Biochemist: Which surface of the target does the binder cover?

Structural biologist: The target is immunity protein Imm1 of a predicted polymorphic toxin system from Labedaea rhizosphaerae. The binder, a 65-residue minibinder with three helices, covers a largely hydrophobic patch of strands, a neighboring helix and flanking loops. All structures and binding effects here are computed, not measured.

Biochemist: The target sequence is: MRAVLRIRGDVVDGERSTATADDSRIALVDHYLGELSARPRGGVVFLELDRAGDGFVGLDRYRHVVDGAPTETPEVIEYVRVGVLGTLGAAEWVRLRVGSDELTVCATDRADSVDDQPRVLYDGGVPYYFPPTTVVPLAQVRRLMVDFATTGQWSDAVPWKPHDQMLV

The starting binder, our first reference, is: MSKAEEKFLKYLLKIAYDMLKDYVDNGGTVDEFFDEVESNSEKISPDKLIGATMLKKLIEELEKK

Here is the predicted structure of the unmutated complex.
């Protein structure tokens, strides 16, 4: 069975949040990019692949495990967090594979320096923003979203940098 | 818990700390930050909730000393 793409976040249409066929996955990406880009303050979505087809196994299940729910820790947590503001965006890619003891955390890497400080949302609940050095043109965000949605892989077409060093 | 899982949780905790620091640097208080997290929990992404919950517990344990 093919994996199911799920997109969730600030602007999620309850009618259209999953897709299986490649053309449907691309259409879903473009739908939510259009919705987010039209919002004055932008927004955030998460992309996940449900490879077993039995619902979310990754990040949502892990939150419930941490909250003490009687459920098993998932073996794989993988998601792409995407922020969109007008014609700009940023992304963070997280992959945890418990069985192989692997963690990867990367963010988009701005190729050019700019003087402005674009405020691309990282999360909208308690507002927090991607570092300006991760903000890229929306076309690059679309490309990485399409690549993840159709292949489940890193996009070689956008620059990534480690996001795991860091915090003060 | 595996080493990768420990690293992931430490990363989520680091993000929560940075969010708190940013909130305080812009004029908020620690208590106000956690009140907003609780009030907006359905809008906050699951990874941020995990980190914020861990950060809150850590601060509470340090204050009991």
């Amino acid at each position: 069975m093919r994996a199911v793409l799920r997109i969730r976040g600030d602007v999620v249409d309850g009618e259209r949040s999953t897709a299986t066929a490649d053309d449907s996955r691309i259409a879903l990406v473009d739908h939510y990019l259009g919705e987010l880009s039209a919002r004055p303050r932008g927004g955030v979505v998460f992309l996940e692949l449900d490879r077993a087809g039995d619902g979310f196994v990754g990040l949502d299940r892990y939150r419930h495990v941490v909250d003490g729910a009687p459920t098993e820790t998932p073996e794989v947590i993988e998601y792409v967090r995407v922020g969109v503001l007008g014609t700009l965006g940023a992304a963070e890619w997280v992959r945890l594979r418990v069985g192989s003891d692997e963690l990867t955390v990367c963010a988009t890497d701005r190729a050019d320096s700019v003087d402005d400080q674009p405020r691309v949302l990282y999360d909208g609940g308690v507002p927090y923003y991607f570092p300006p050095t991760t903000v890229v043109p929306l076309a690059q965000v679309r490309r990485l979203m399409v690549d993840f949605a159709t292949t489940g892989q890193w996009s070689d077409a956008v620059p990534w940098k480690p996001h795991d060093q860091m915090l003060v | 818990m595996s080493k990768a899982e420990e690293k992931f949780l430490k990363y989520l905790l680091k993000i929560a700390y940075d969010m708190l620091k940013d909130y305080v640097d812009n004029g908020g208080t620690v208590d106000e930050f956690f009140d907003e997290v609780e009030s907006n929990s359905e809008k906050i992404s699951p990874d941020k909730l995990i980190g914020a919950t861990m950060l809150k517990k850590l601060i509470e344990e340090l204050e009991k000393k």

The first mutant has K to T at position 3, F to D at position 8, E to N at position 36 and S to Q at position 45. What do the originals touch?

Structural biologist: On the target, they reach D101; Y62, V94, L96 and L103; V126; and F46, R81 and D123, respectively. Predicted affinity falls sharply, and no reliable pose emerges. A charge in the hydrophobic site of the binder's F8 is my main suspect, though no replacement is isolated.

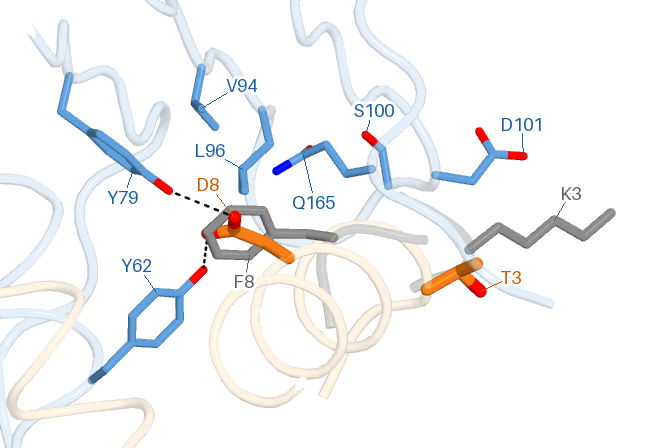
Positions 8 (F to D) and 3 (K to T) near the target's Y62, L96 and D101, with old side chains gray, new ones orange and target residues blue. Throughout, dashed lines are the polar contacts of just the one model drawn; some don't hold up in repeat predictions, and the text doesn't count them.

Biochemist: What about D to Y at position 18 with I to H at position 44?

Structural biologist: The originals rest on the target's Y128 and G125, respectively. This mutant underperforms in silico. Neither new ring holds a steady contact, and the binder's S45 loses its hydrogen bond to the target's R81, so the rings may fit poorly.

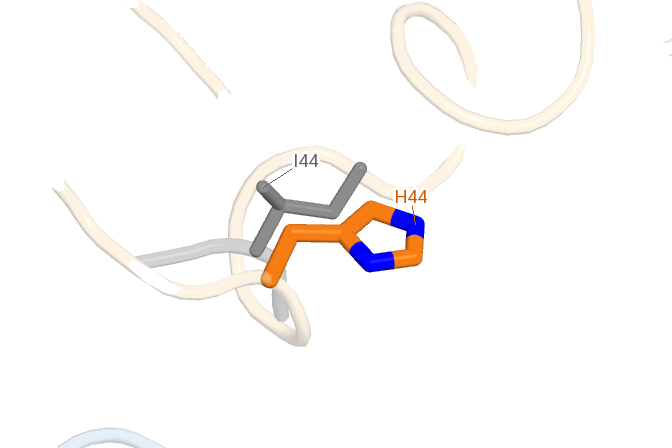
I to H at position 44, with the old binder laid onto the new pose and no target residue near enough to draw.

Biochemist: And A to G at position 4, F to Q at position 8, V to S at position 37 and D to N at position 47?

Structural biologist: On the target, alanine meets D101 and E102, phenylalanine fills the hydrophobic patch, valine grazes V126, and aspartate bonds with Y79 and R81. The calculation strongly disfavors this mutant and gives no trustworthy pose. Losing both the ring and a salt bridge could explain it, and glycine may loosen the helix.

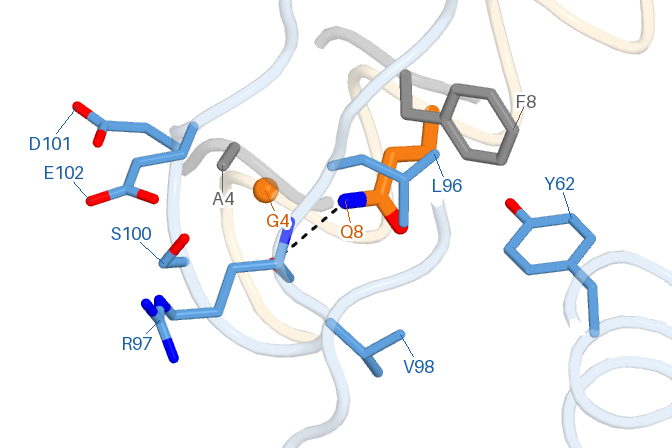
Positions 8 (F to Q) and 4 (A to G) near the target's Y62, L96 and D101.

Biochemist: Suppose we take F to M at position 8 and L to V at position 12.

Structural biologist: The ring sits in that same patch, and leucine brushes the target's Y79. The predicted effect is negative. Methionine keeps the target's Y62, V94 and L103 but misses L96, while valine has no stable contact. Both probably fill the space less well.

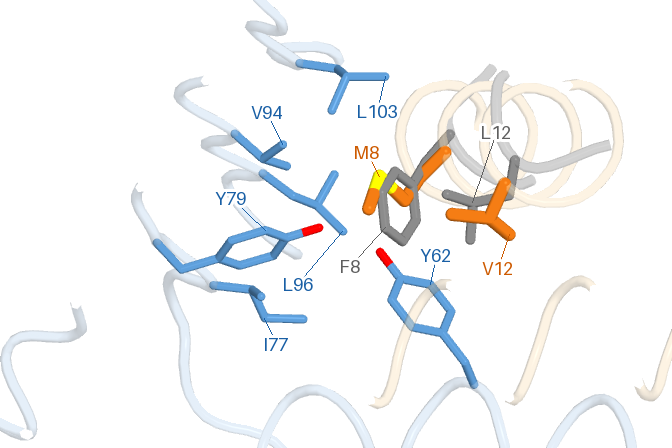
Positions 8 (F to M) and 12 (L to V) near the target's Y62, Y79 and L96.

Biochemist: How about D to N at position 18 and N to Q at position 40?

Structural biologist: The old residues lie against the target's Y128 and G125. The mutant comes out ahead in the prediction and becomes the reference. Both contacts persist, while the binder's I15 and M19 gain the target's Y122 and D123. Shedding negative charge may suit this acidic target, but the contacts don't settle the cause.

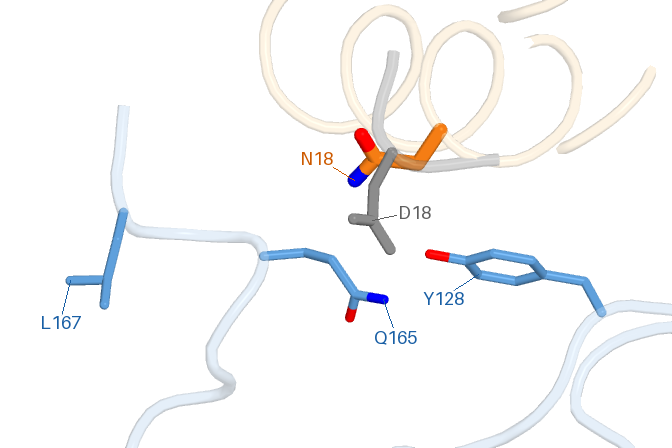
D to N at position 18 near the target's Y128, Q165 and L167.

Biochemist: Then L to N at position 9, I to T at position 15, N to D at position 18 and K to M at position 48?

Structural biologist: The first three originals touch the target's Y62, Y122 and Y128, and lysine forms a salt bridge with its D123. Predicted affinity is essentially unchanged, so the reference stays. Asparagine hydrogen-bonds to Y62 and threonine keeps Y122, while aspartate and methionine hardly reach the target. Gains and losses may cancel.

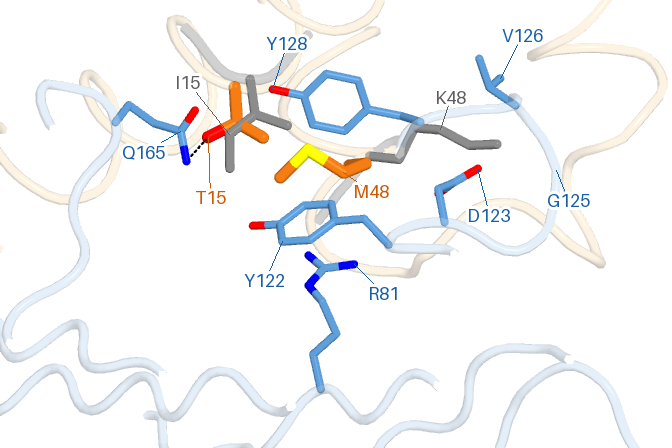
Positions 15 (I to T) and 48 (K to M) near the target's Y122 and D123.

Biochemist: What happens with Y to D at position 11 and F to P at position 33?

Structural biologist: Tyrosine hydrogen-bonds to the target's E92 and lies on V105; phenylalanine covers its V126. The mutant falls far behind in the prediction, without a dependable pose. Aspartate could repel E92, and proline could break the second helix. Either might suffice.

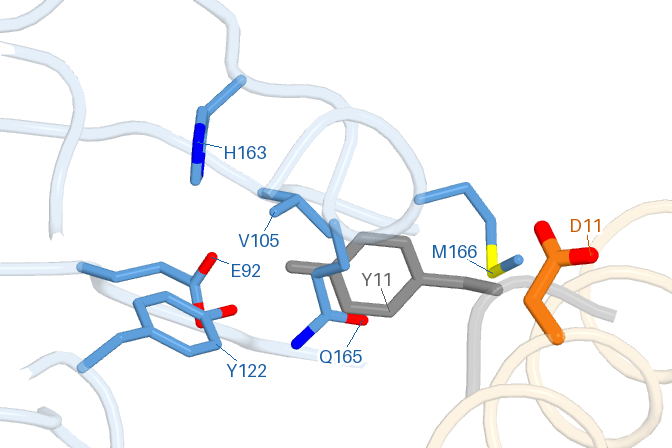
Y to D at position 11 near the target's E92, V105 and Y122.

Biochemist: Consider I to T at position 15, I to S at position 44, S to M at position 45 and K to T at position 48.

Structural biologist: In order, the originals touch the target's Y122; R8, faintly; F46 and R81; and D123. Predicted affinity rises, and all four carry forward. The binder's T15 keeps Y122, and its M45 spreads over the target's G9, V44, F46 and R81. Its S44, T48 and M45 backbone hydrogen-bond to D123. Fuller packing beside a polar network plausibly helps, though the credit can't be divided.

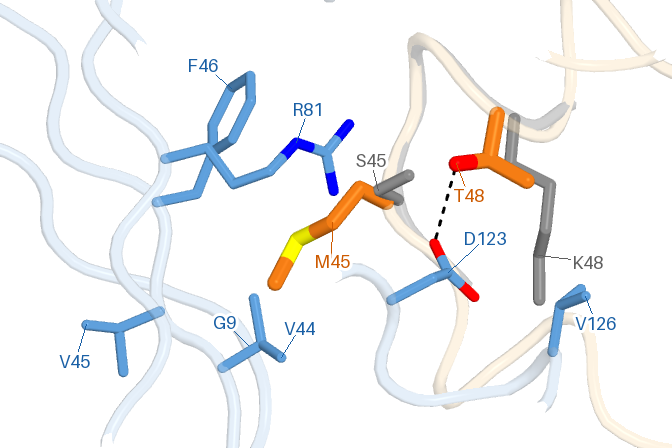
Positions 45 (S to M) and 48 (K to T) near the target's V44, F46, R81 and D123.

Biochemist: And K to M at position 3 with K to Q at position 43?

Structural biologist: These lysines make backbone hydrogen bonds to the target's D101 and G125, and the second also touches G124. The predicted effect is neutral, and neither replacement is kept. Methionine leans on D101 and glutamine only skims the surface, suggesting that neither charge is essential.

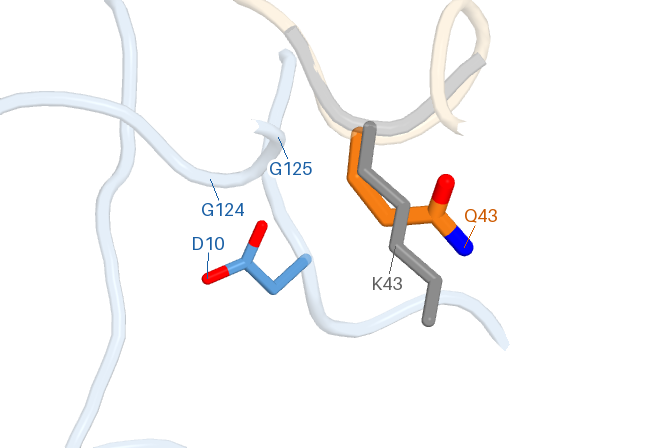
K to Q at position 43 near the target's D10, G124 and G125.

Biochemist: What of Y to W at position 11 and F to L at position 33?

Structural biologist: Tyrosine now hydrogen-bonds to the target's E92 and Y122, and phenylalanine still covers its V126. The mutant ties with the reference in silico and is set aside. Tryptophan loses those bonds but adds the target's V94 and L167, while leucine retreats from V126. Extra packing may offset the losses.

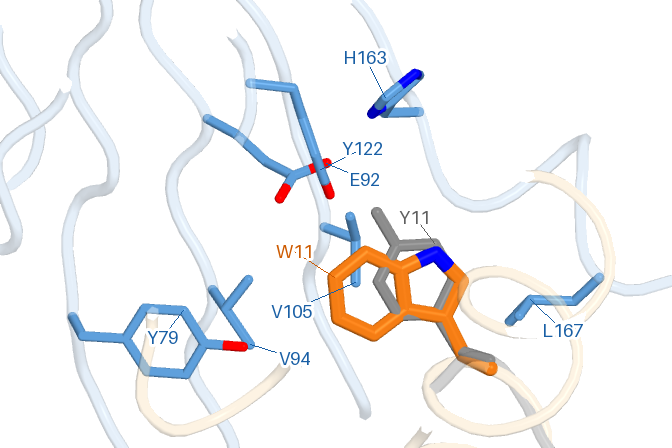
Y to W at position 11 near the target's E92, V94 and L167.

Biochemist: Next is F to Q at position 8 with M to K at position 45.

Structural biologist: The originals occupy the target's hydrophobic sites around L96 and F46. This pair is disfavored by the calculation. Glutamine hydrogen-bonds to the target's Y62 but loses V94; lysine trades its packing for a salt bridge with the target's D10. Polar contacts seem a poor exchange here. A pose survives, so this glutamine alone may not explain the third mutant.

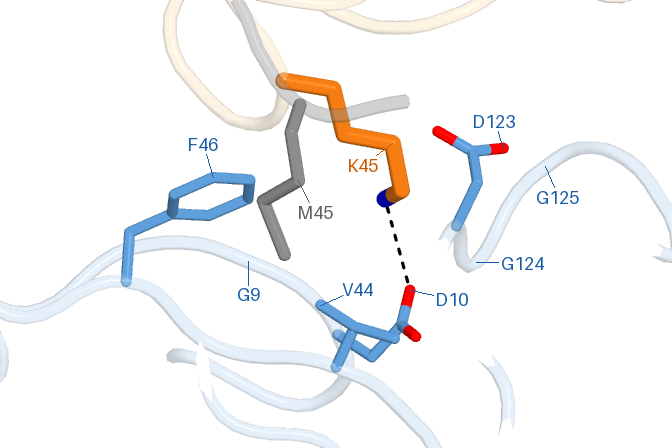
M to K at position 45 near the target's D10, V44 and F46.

Biochemist: And S to T at position 2 with M to P at position 45?

Structural biologist: Serine grazes the target's V98 and D101; methionine packs around its F46 and bonds to D123 through the backbone. Predicted affinity falls. Threonine settles on V98, and proline keeps F46 but loses G9, V44 and that bond. Its shorter reach and missing backbone NH are likely reasons.

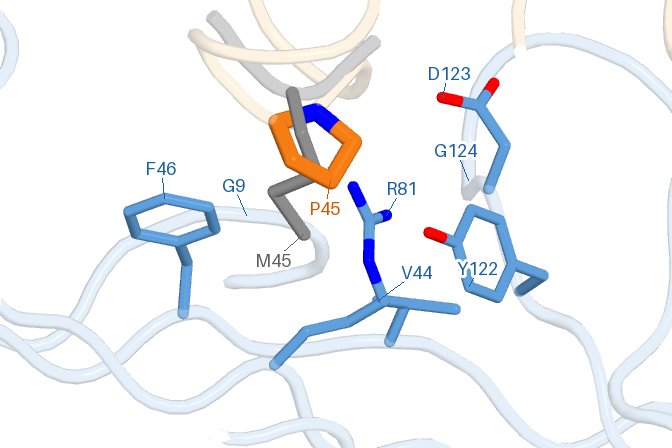
M to P at position 45 near the target's V44, F46 and D123.

Biochemist: How do E to I at position 5 and T to Y at position 48 fare?

Structural biologist: Glutamate hydrogen-bonds to the target's Y62 and T73, and threonine to its D123. The mutant underperforms by a wide margin in silico. Both new residues touch the target, but those bonds vanish. Tyrosine may also crowd the target's loop, since the binder's K43 loses G124 and G125.

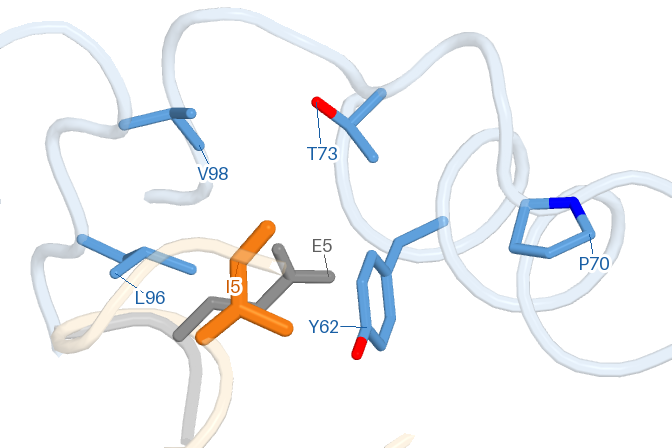
E to I at position 5 near the target's Y62, T73 and V98.

Biochemist: What about K to R at position 3 and K to R at position 7?

Structural biologist: The first lysine's backbone bonds to the target's D101, and the second just reaches its L103. The prediction is level, leaving the reference in place. The bond persists and the binder's R7 lies against L103, so keeping the charge apparently disturbs little.

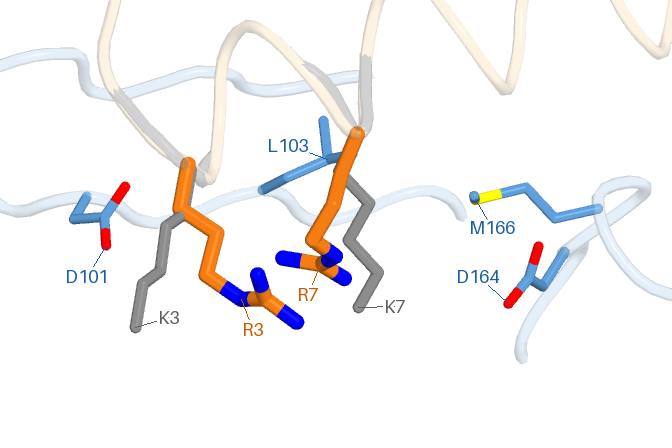
K to R at positions 7 and 3 near the target's L103 and D101.

Biochemist: Then Y to K at position 11 and M to Q at position 19?

Structural biologist: Tyrosine contacts the target's E92, V105 and Y122; methionine lies across its Y122, V126 and Y128. Predicted affinity holds steady, and the reference stands. Lysine keeps those partners, forming a salt bridge with E92, and glutamine bonds to the V126 backbone. Position 11 seems to need reach more than a ring.

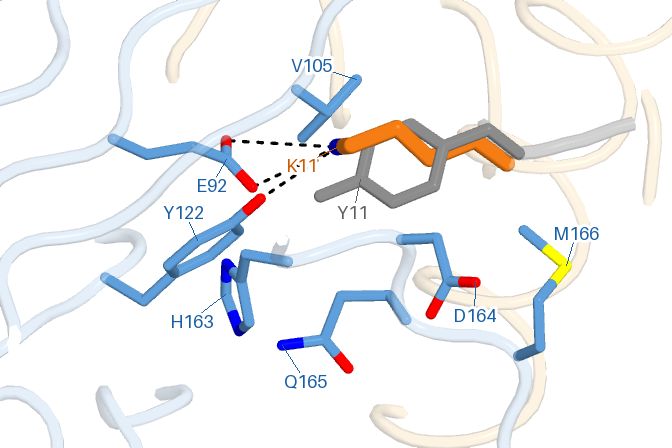
Y to K at position 11 near the target's E92, V105 and Y122.

Biochemist: And A to S at position 4 with E to Q at position 36?

Structural biologist: Alanine sits against the target's D101 and E102, and glutamate is marginally in contact with its G125. The mutant outperforms the reference in silico and replaces it. Serine hydrogen-bonds to the target's backbone at R97 and S100, and glutamine to that of G125. Both probably satisfy exposed backbone groups, though their shares are unknown.

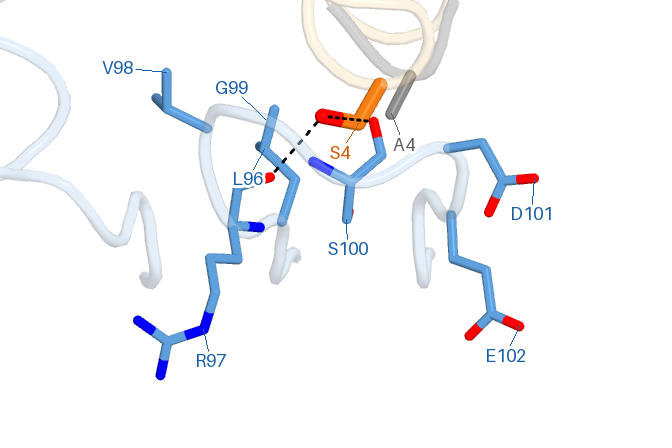
A to S at position 4 near the target's R97, S100 and D101.

Biochemist: What about K to L at position 14 and V to A at position 37?

Structural biologist: Lysine rests on the target's L167, and valine brushes its V126. This mutant comes out behind in the prediction. Leucine shifts to the target's M166, and alanine stays near V126. The contacts don't explain it; alanine might weaken the binder's own core.

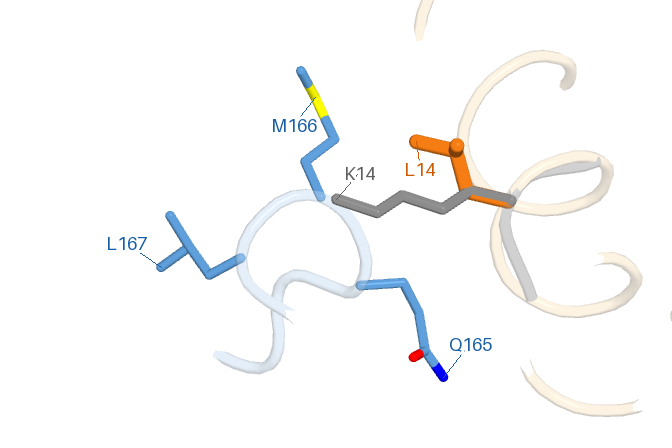
K to L at position 14 near the target's M166 and L167.

Biochemist: Which design is best overall?

Structural biologist: The sixteenth mutant, which combines its replacements with those of the fifth and eighth. It has a confidently modelled interface and far outperforms the start in silico: MSKSEEKFLKYLLKTAYNMLKDYVDNGGTVDEFFDQVESQSEKSMPDTLIGATMLKKLIEELEKK

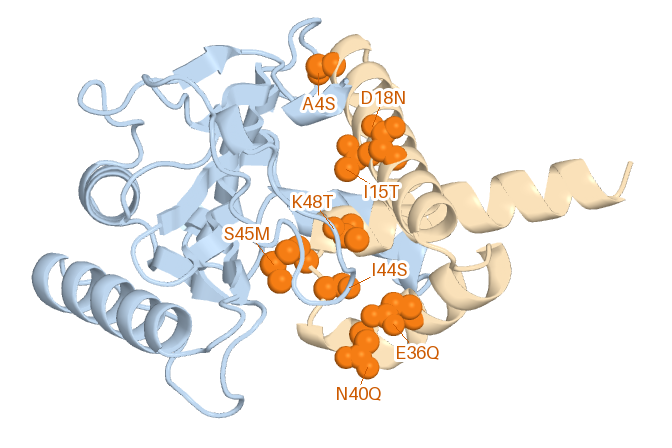
The final complex, with the target pale blue, the binder pale orange and side chains that differ from the start as orange spheres.

Biochemist: So what does this target want?

Structural biologist: The predictions favor hydrophobic anchors bordered by hydrogen bonds, though the evidence comes from combined replacements. They favor phenylalanine at binder position 8, against the target's Y62, V94, L96 and L103, and methionine at 45, against its V44 and F46. Small hydroxyl side chains suit positions 44 and 48, beside the target's D123, and position 4, beside its R97 and S100. Neutral amides suit 18, 36 and 40. The binder's E5 and D47 keep polar links to the target's Y62 and R81, while position 11 accepts tyrosine, tryptophan or lysine.

Mutants disfavored by the calculation suggest avoiding polar or smaller residues at 8, aspartate at 11, proline at 33 or 45, lysine at 45, isoleucine at 5, and rings at 18, 44 or 48.